Our target was the ribonuclease VapC from Nitrosococcus. The site on it was mostly helical, a patch of aromatic and aliphatic side chains with polar residues and several aspartates around it.

This was the target sequence: MILVDTSVWIDFLRDRDTPGTQALNRILDRDYPFGITGIIYQEILQGADSPKSLRVLVDYFATQRFYHPLDKVDTYRRAAEIYGHCRRNGVTIRSTVDCLIAQIALEHNLFLLHSDRDFQLMKGCVPELREWLND

And this was the starting design, a 71-residue minibinder with two helices: NDYSSGSSRAADKLLRLMPKKIPNLKRHLAEQFEDIVDNAGEMSDEELAEKLDDYREALSKYIDLVKKYNQ

Folding the sequences together gives this model.
């Protein structure tokens, strides 16, 4: 199962040609199973510039598979532990949201498709974080 | 997350993808229903109710898309 991060969705929606959007196109063309988090959904929707555009985004993304924290409290604590672990290893993750997305990917055993420096840096200190690679 | 300057282009792209999404959702609903039927006797009442509720939500979303985009 693949978790597709906001960074890839934004590039895709802007018709940018990147390794991440090429991988997403293959996922869509081959009907590979994938999902998003509620946070990723919110970030995608926040980019809408009109009620009409927002309605289309809602209609399209509301049918996606959603991955949620397995635990209402412990998932957030574990996300904070990712941040602290990376910091003790000299890596400051700028986005608290990215630590939560990574924790959700870990606890659901997901491959993360992203184009975000935070996850790139995080992989160096959280080797368990699996990335969807377009090799 | 700043794609506001291209948001109408994003919406247009998704509208072009919507007709392919609907048949895929239909197929996934059928698979989900068959899985529930095949395994219902092995589930607790709580597990079955959860699976049926998930199916109901997916079905409702599919119906909404068909009404909006397949007419």

All the structures and binding effects here, however believable, were computed rather than measured.

At the start, the binder's first helix laid Leu14 against target Leu13, Leu57, Tyr60 and Phe61. Its N-terminal loop met target Asp49, and its second helix reached target Asp59.

The first mutant of the binder carried S7G and D35S, and it ranked about the same, so neither swap was kept. In the loop, Ser7 had hydrogen-bonded to target Asp49, which glycine only brushed. A new contact between binder Tyr3 and target Leu13 may have compensated. Position 35 made no lasting contact either way.

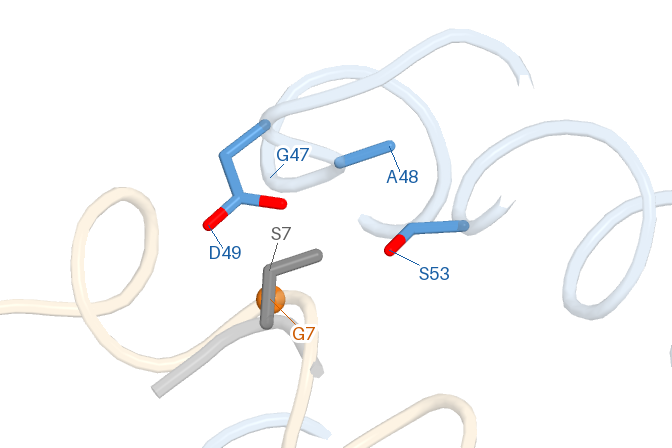
S7G beside target Asp49 and Ser53, with the old side chain gray, the new one orange and target residues blue. In every panel, a dashed line is a polar contact in that particular model; only those that persist from model to model count as bonds in the text.

Next came S4Y, K21M and K68R, which together ranked worse. Ser4 had been free of the target, but Lys21 had hydrogen-bonded to target Thr63, and Lys68 had paired with target Asp59. Methionine lacks lysine's donor group, though without a reliable model of this complex the cause stayed open.

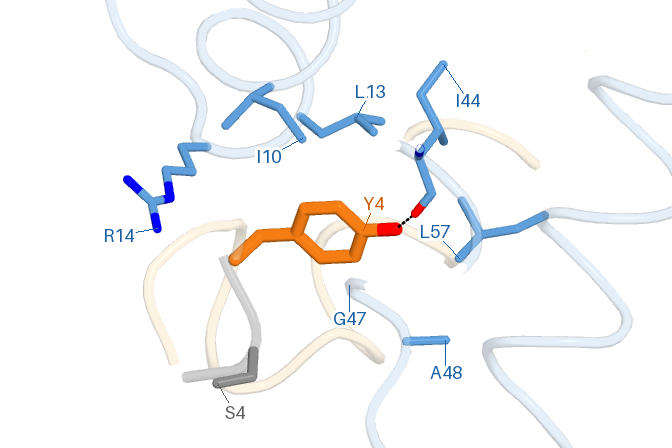
S4Y, with target Ile10, Leu13, Arg14 and Ile44.

Pairing L14F with L65Q was expected to reduce affinity. Leu14 had sat in the hydrophobic patch, and Leu65, on the second helix, against target Asp59. The mutant could not be placed with confidence; perhaps a rigid ring fitted the patch less well.

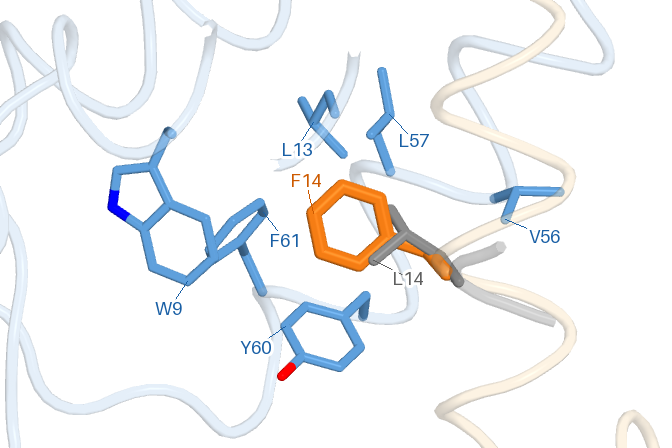
L14F among target Leu13, Leu57, Tyr60 and Phe61.

With S8D and L25T, the binder ranked better and became the best design so far. Ser8 had only grazed the target, whereas Asp8 hydrogen-bonded to target Ser50, despite the like charge of target Asp49 nearby. Thr25 rested on target Thr63, as leucine had. The new loop bond may have helped, but contacts also changed elsewhere, and neither swap was tested alone.

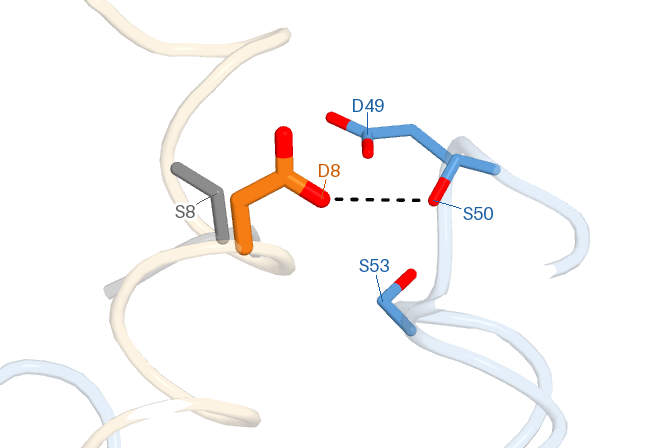
S8D near target Asp49, Ser50 and Ser53.

On that background, S7G, D8S and K20L ranked far worse. The loop gave up its hydrogen bonds to target Asp49 and Ser50. On the first helix, Lys20 had formed a salt bridge with target Asp31 and bonded to the nearby backbone, while leucine found no steady partner. The whole binder shifted, plausibly because so many polar links went at once.

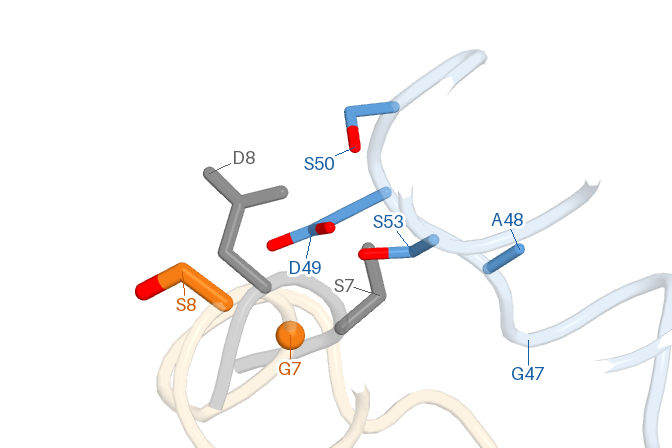
S7G and D8S, with target Asp49, Ser50 and Ser53.

A mutant combining D8V, L17F and N24L was expected to reduce affinity sharply. Phe17 kept leucine's contact with target Phe12 and added target Leu28. But the nonpolar Val8 and Leu24 could not keep the hydrogen bonds to target Ser50 and Asp31, a loss that may have outweighed the extra packing.

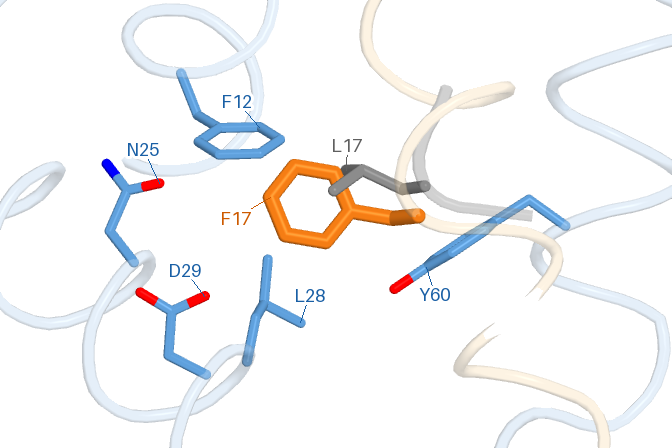
L17F beside target Phe12, Leu28 and Tyr60.

The swaps L15Y and Y69I ranked far worse. Leu15 had leaned on target Val56, and Tyr69 had hydrogen-bonded to target Asp59. No dependable structure emerged, so crowding at position 15 and the missing hydroxyl at 69 remained guesses.

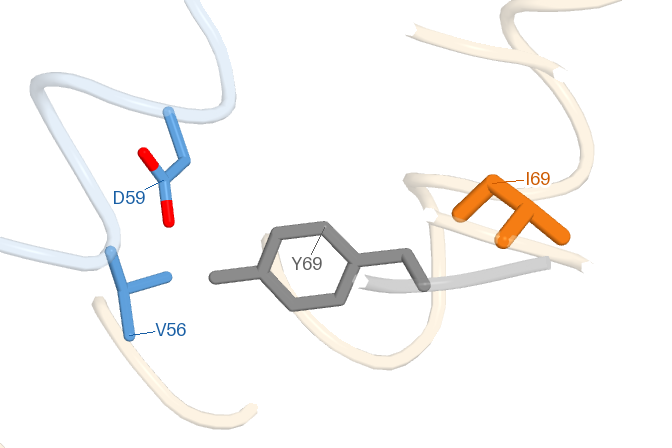
Y69I, with target Val56 and Asp59.

For S5E with L14W, the ranking was much worse. Glutamate put a negative charge where Ser5 had skimmed target Asp49, and tryptophan may have been too large for Leu14's place in the patch. The binder's position was too uncertain to check either idea.

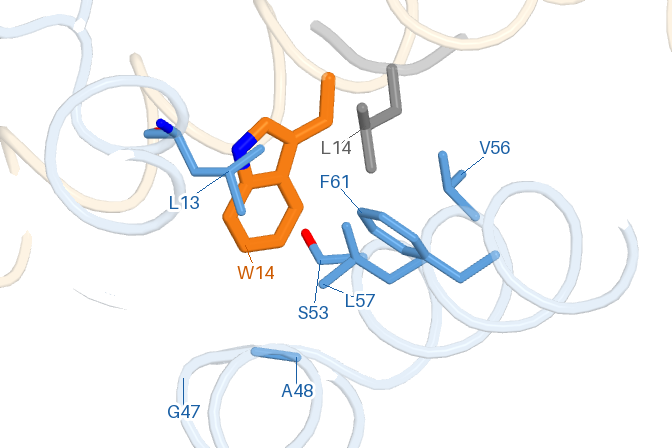
L14W among target Leu13, Val56, Leu57 and Phe61.

Then came S7G, K20L and P23A, which were expected to enhance affinity and were carried forward. Gly7 bonded to target Asp49 through its backbone, Leu20 traded lysine's polar links for hydrophobic contact with target Leu28, and binder Tyr3 settled against target Ile10 and Arg14. Position 23 stayed off the interface, though alanine generally suits a helix better than proline. S7G and K20L had fared badly alongside D8S, so keeping Asp8, removing the proline, or both probably made the difference.

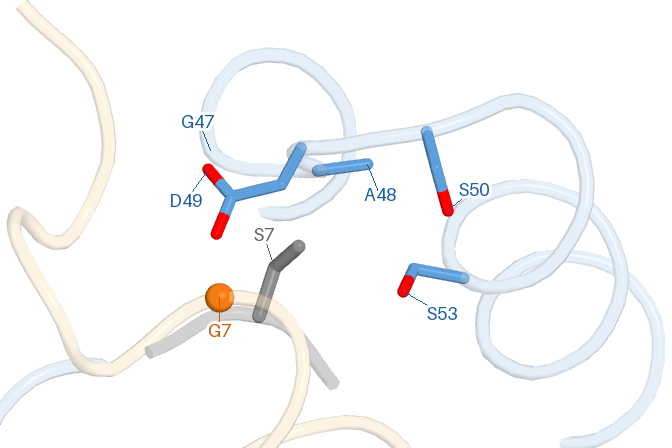
S7G near target Asp49, Ser50 and Ser53.

On the second helix, K61E and L65F ranked far worse than the best design so far. Phenylalanine lost most of leucine's contact with target Asp59, while position 61 remained marginal. Binder Thr25 also lost a hydrogen bond to target Thr63. These modest changes did not clearly explain so large a drop.

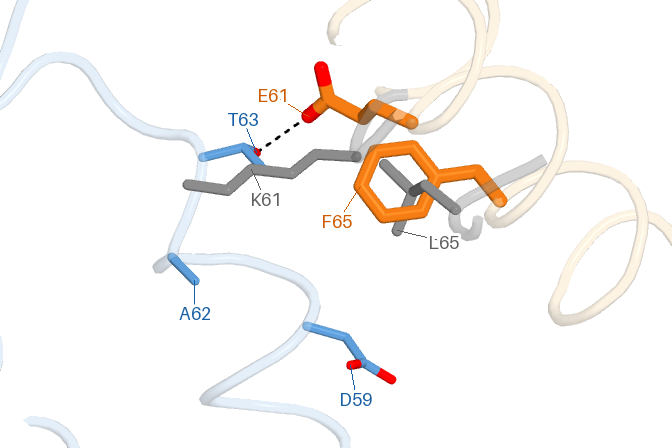
L65F and K61E, with target Asp59, Ala62 and Thr63.

Together, R9L and L14Y were expected to reduce affinity greatly. Arg9 had made only glancing contact with target Leu13 and Asp15, while Leu14 had been central to the interface. That cast suspicion on the bulkier, more polar tyrosine, although the complex could not be modelled reliably.

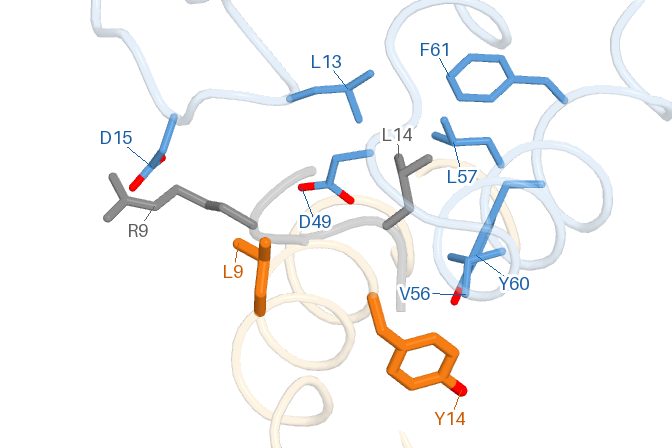
L14Y and R9L, with target Leu13, Asp15, Leu57 and Tyr60.

The mutant with H28Q and N70G ranked better, and both swaps stayed. Gln28 kept histidine's hydrogen bond to target Asp31 without pressing against it, and position 70, in the tail, touched nothing steadily. Elsewhere, binder Tyr3 moved to target Lys52, and binder Met18 reached target Asp59. The contacts offered no clear reason for the gain.

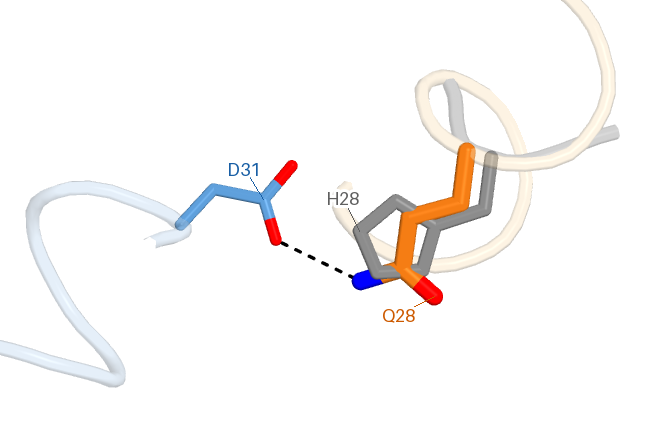
H28Q beside target Asp31.

Introducing Y3E, D8S and T25L gave a design that ranked worse. Glu3 lost tyrosine's contact with target Lys52. Ser8 bonded through its backbone to target Asp49 but let go of target Ser50, and Leu25 touched target Thr63 without threonine's hydrogen bond. Any of these losses could have mattered.

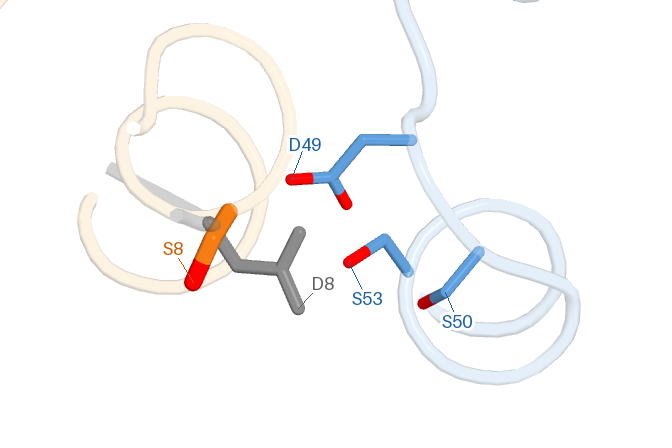
D8S near target Asp49, Ser50 and Ser53.

Three swaps on the first helix, A10S, L14V and L20I, were expected to reduce affinity substantially. Ser10 and Ile20 drew away from target Leu13 and Leu28, respectively. Val14 touched target Val56 and Tyr60 but no longer reached target Leu13 or Leu57. The hydrophobic face seemed to have loosened, even with such conservative replacements.

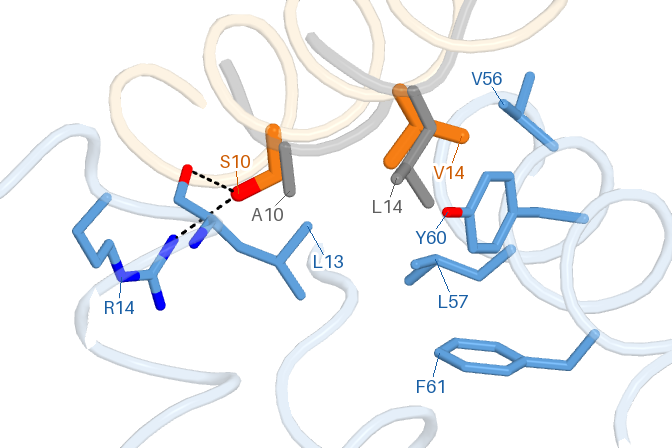
L14V and A10S, with target Leu13, Val56, Leu57 and Tyr60.

When L14Y was paired with N24L, the mutant ranked far worse. Asn24 had hydrogen-bonded to the backbone of target Leu28, which a leucine side chain cannot do, and tyrosine again may have crowded the patch. Neither explanation could be confirmed, because the predicted placement was unreliable.

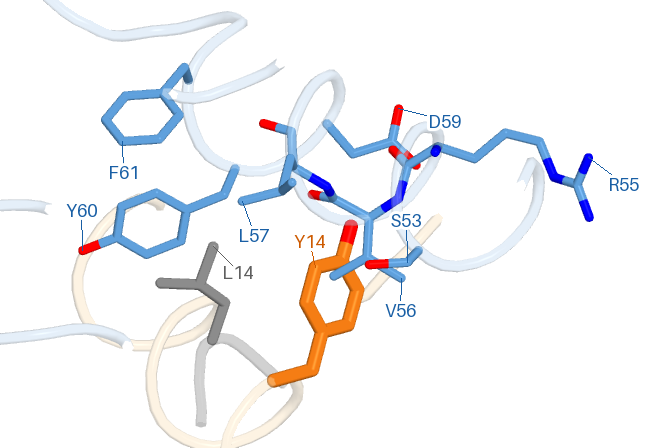
L14Y laid onto the earlier design's pose, with target Val56, Leu57, Tyr60 and Phe61.

The combination of D8E and A11N was expected to reduce affinity. Glu8 kept aspartate's charge yet lost its contacts with target Ser50 and Ser53, which suggested that length mattered there. Ala11 had fitted against target Ser53 and Val56, and the larger asparagine retained only the latter.

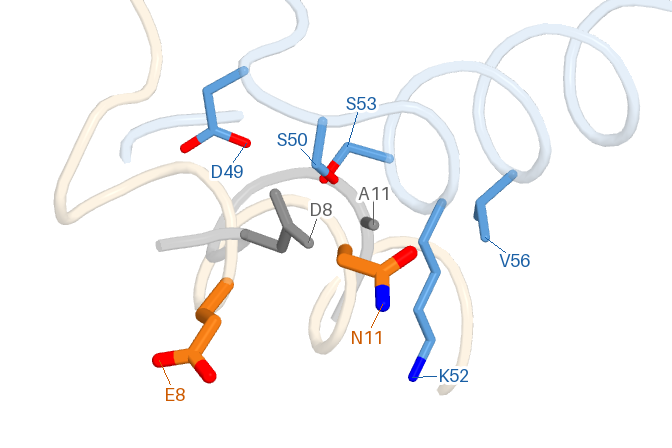
A11N and D8E, with target Ser50, Ser53 and Val56.

Another mutant, A11V with N24K, ranked worse. Lys24 formed a salt bridge with target Asp31 and bonded to the backbone of target Tyr32, but binder Gln28 lost its own bond to that aspartate. Both Val11 and binder Leu15 came off target Val56, perhaps because the branched valine held the helix away.

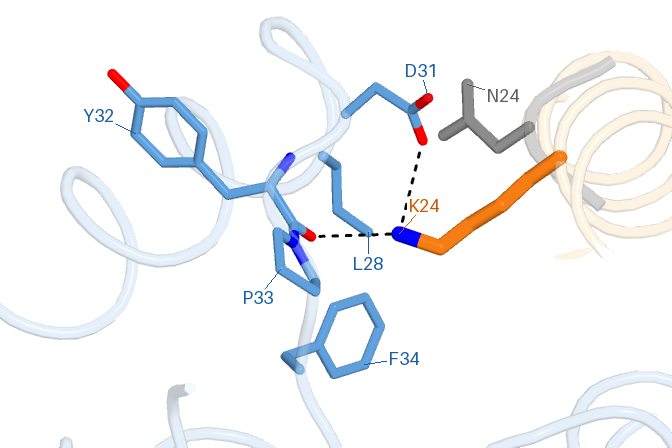
N24K near target Leu28, Asp31 and Tyr32.

With Y3K, K13H and N24H, the design ranked worse. Lys3 left target Lys52, possibly through charge repulsion. His13 still held target Phe12 but lacked lysine's salt bridge to target Asp15. His24 preserved asparagine's bond to the backbone of target Leu28, while binder Gln28 lost its bond to target Asp31.

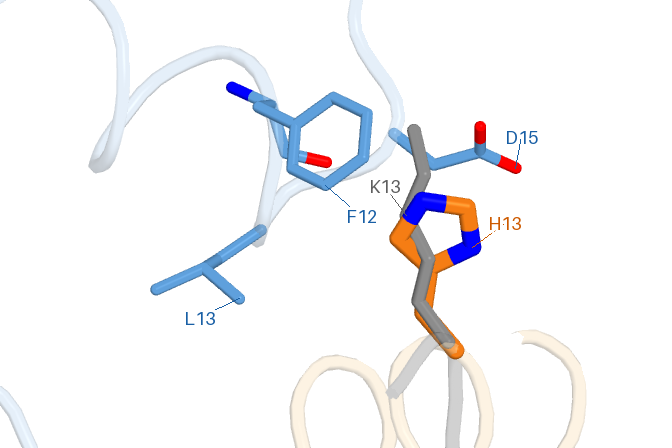
K13H beside target Phe12, Leu13 and Asp15.

The best design overall was therefore the one that added H28Q and N70G to S8D, L25T, S7G, K20L and P23A. It ranked far better than the start, and its interface was predicted with confidence.

This was its sequence: NDYSSGGDRAADKLLRLMPLKIANTKRQLAEQFEDIVDNAGEMSDEELAEKLDDYREALSKYIDLVKKYGQ

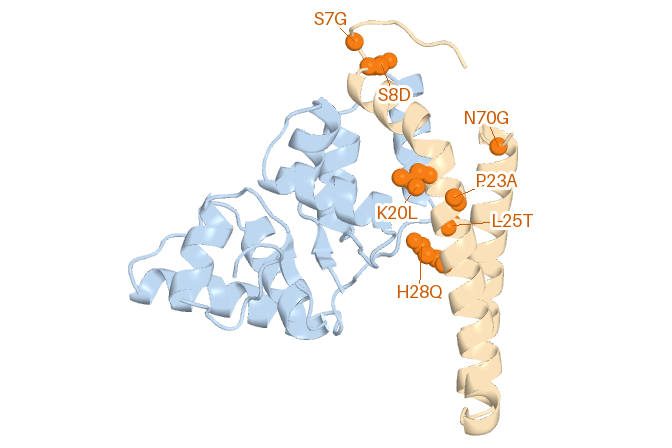
The final complex, with the target pale blue, the binder pale orange and side chains that differ from the start as orange spheres.

So what did this target want? Swaps always came in groups, so lessons about single positions were inferences. The predictions favored a closely fitted hydrophobic face on the binder's first helix: leucine at 14 against target Leu13, Leu57 and Tyr60, small alanines at 10 and 11, and Leu15, Leu17, Met18 and Leu20 alongside.

Around that face, they favored a short aspartate at 8 for target Ser50, tyrosine at 3, lysine at 13 for target Asp15, and threonine at 25 for target Thr63. Hydrogen-bond donors and positive charges met the other acidic spots, with binder Asn24, Arg27 and Gln28 around target Asp31, and binder Lys68 and Tyr69 at target Asp59.

The predictions went against mutants that put an aromatic ring or a shorter valine at 14, enlarged Ala11, replaced Asp8 or Leu65, or removed the polar groups at 24 and 69.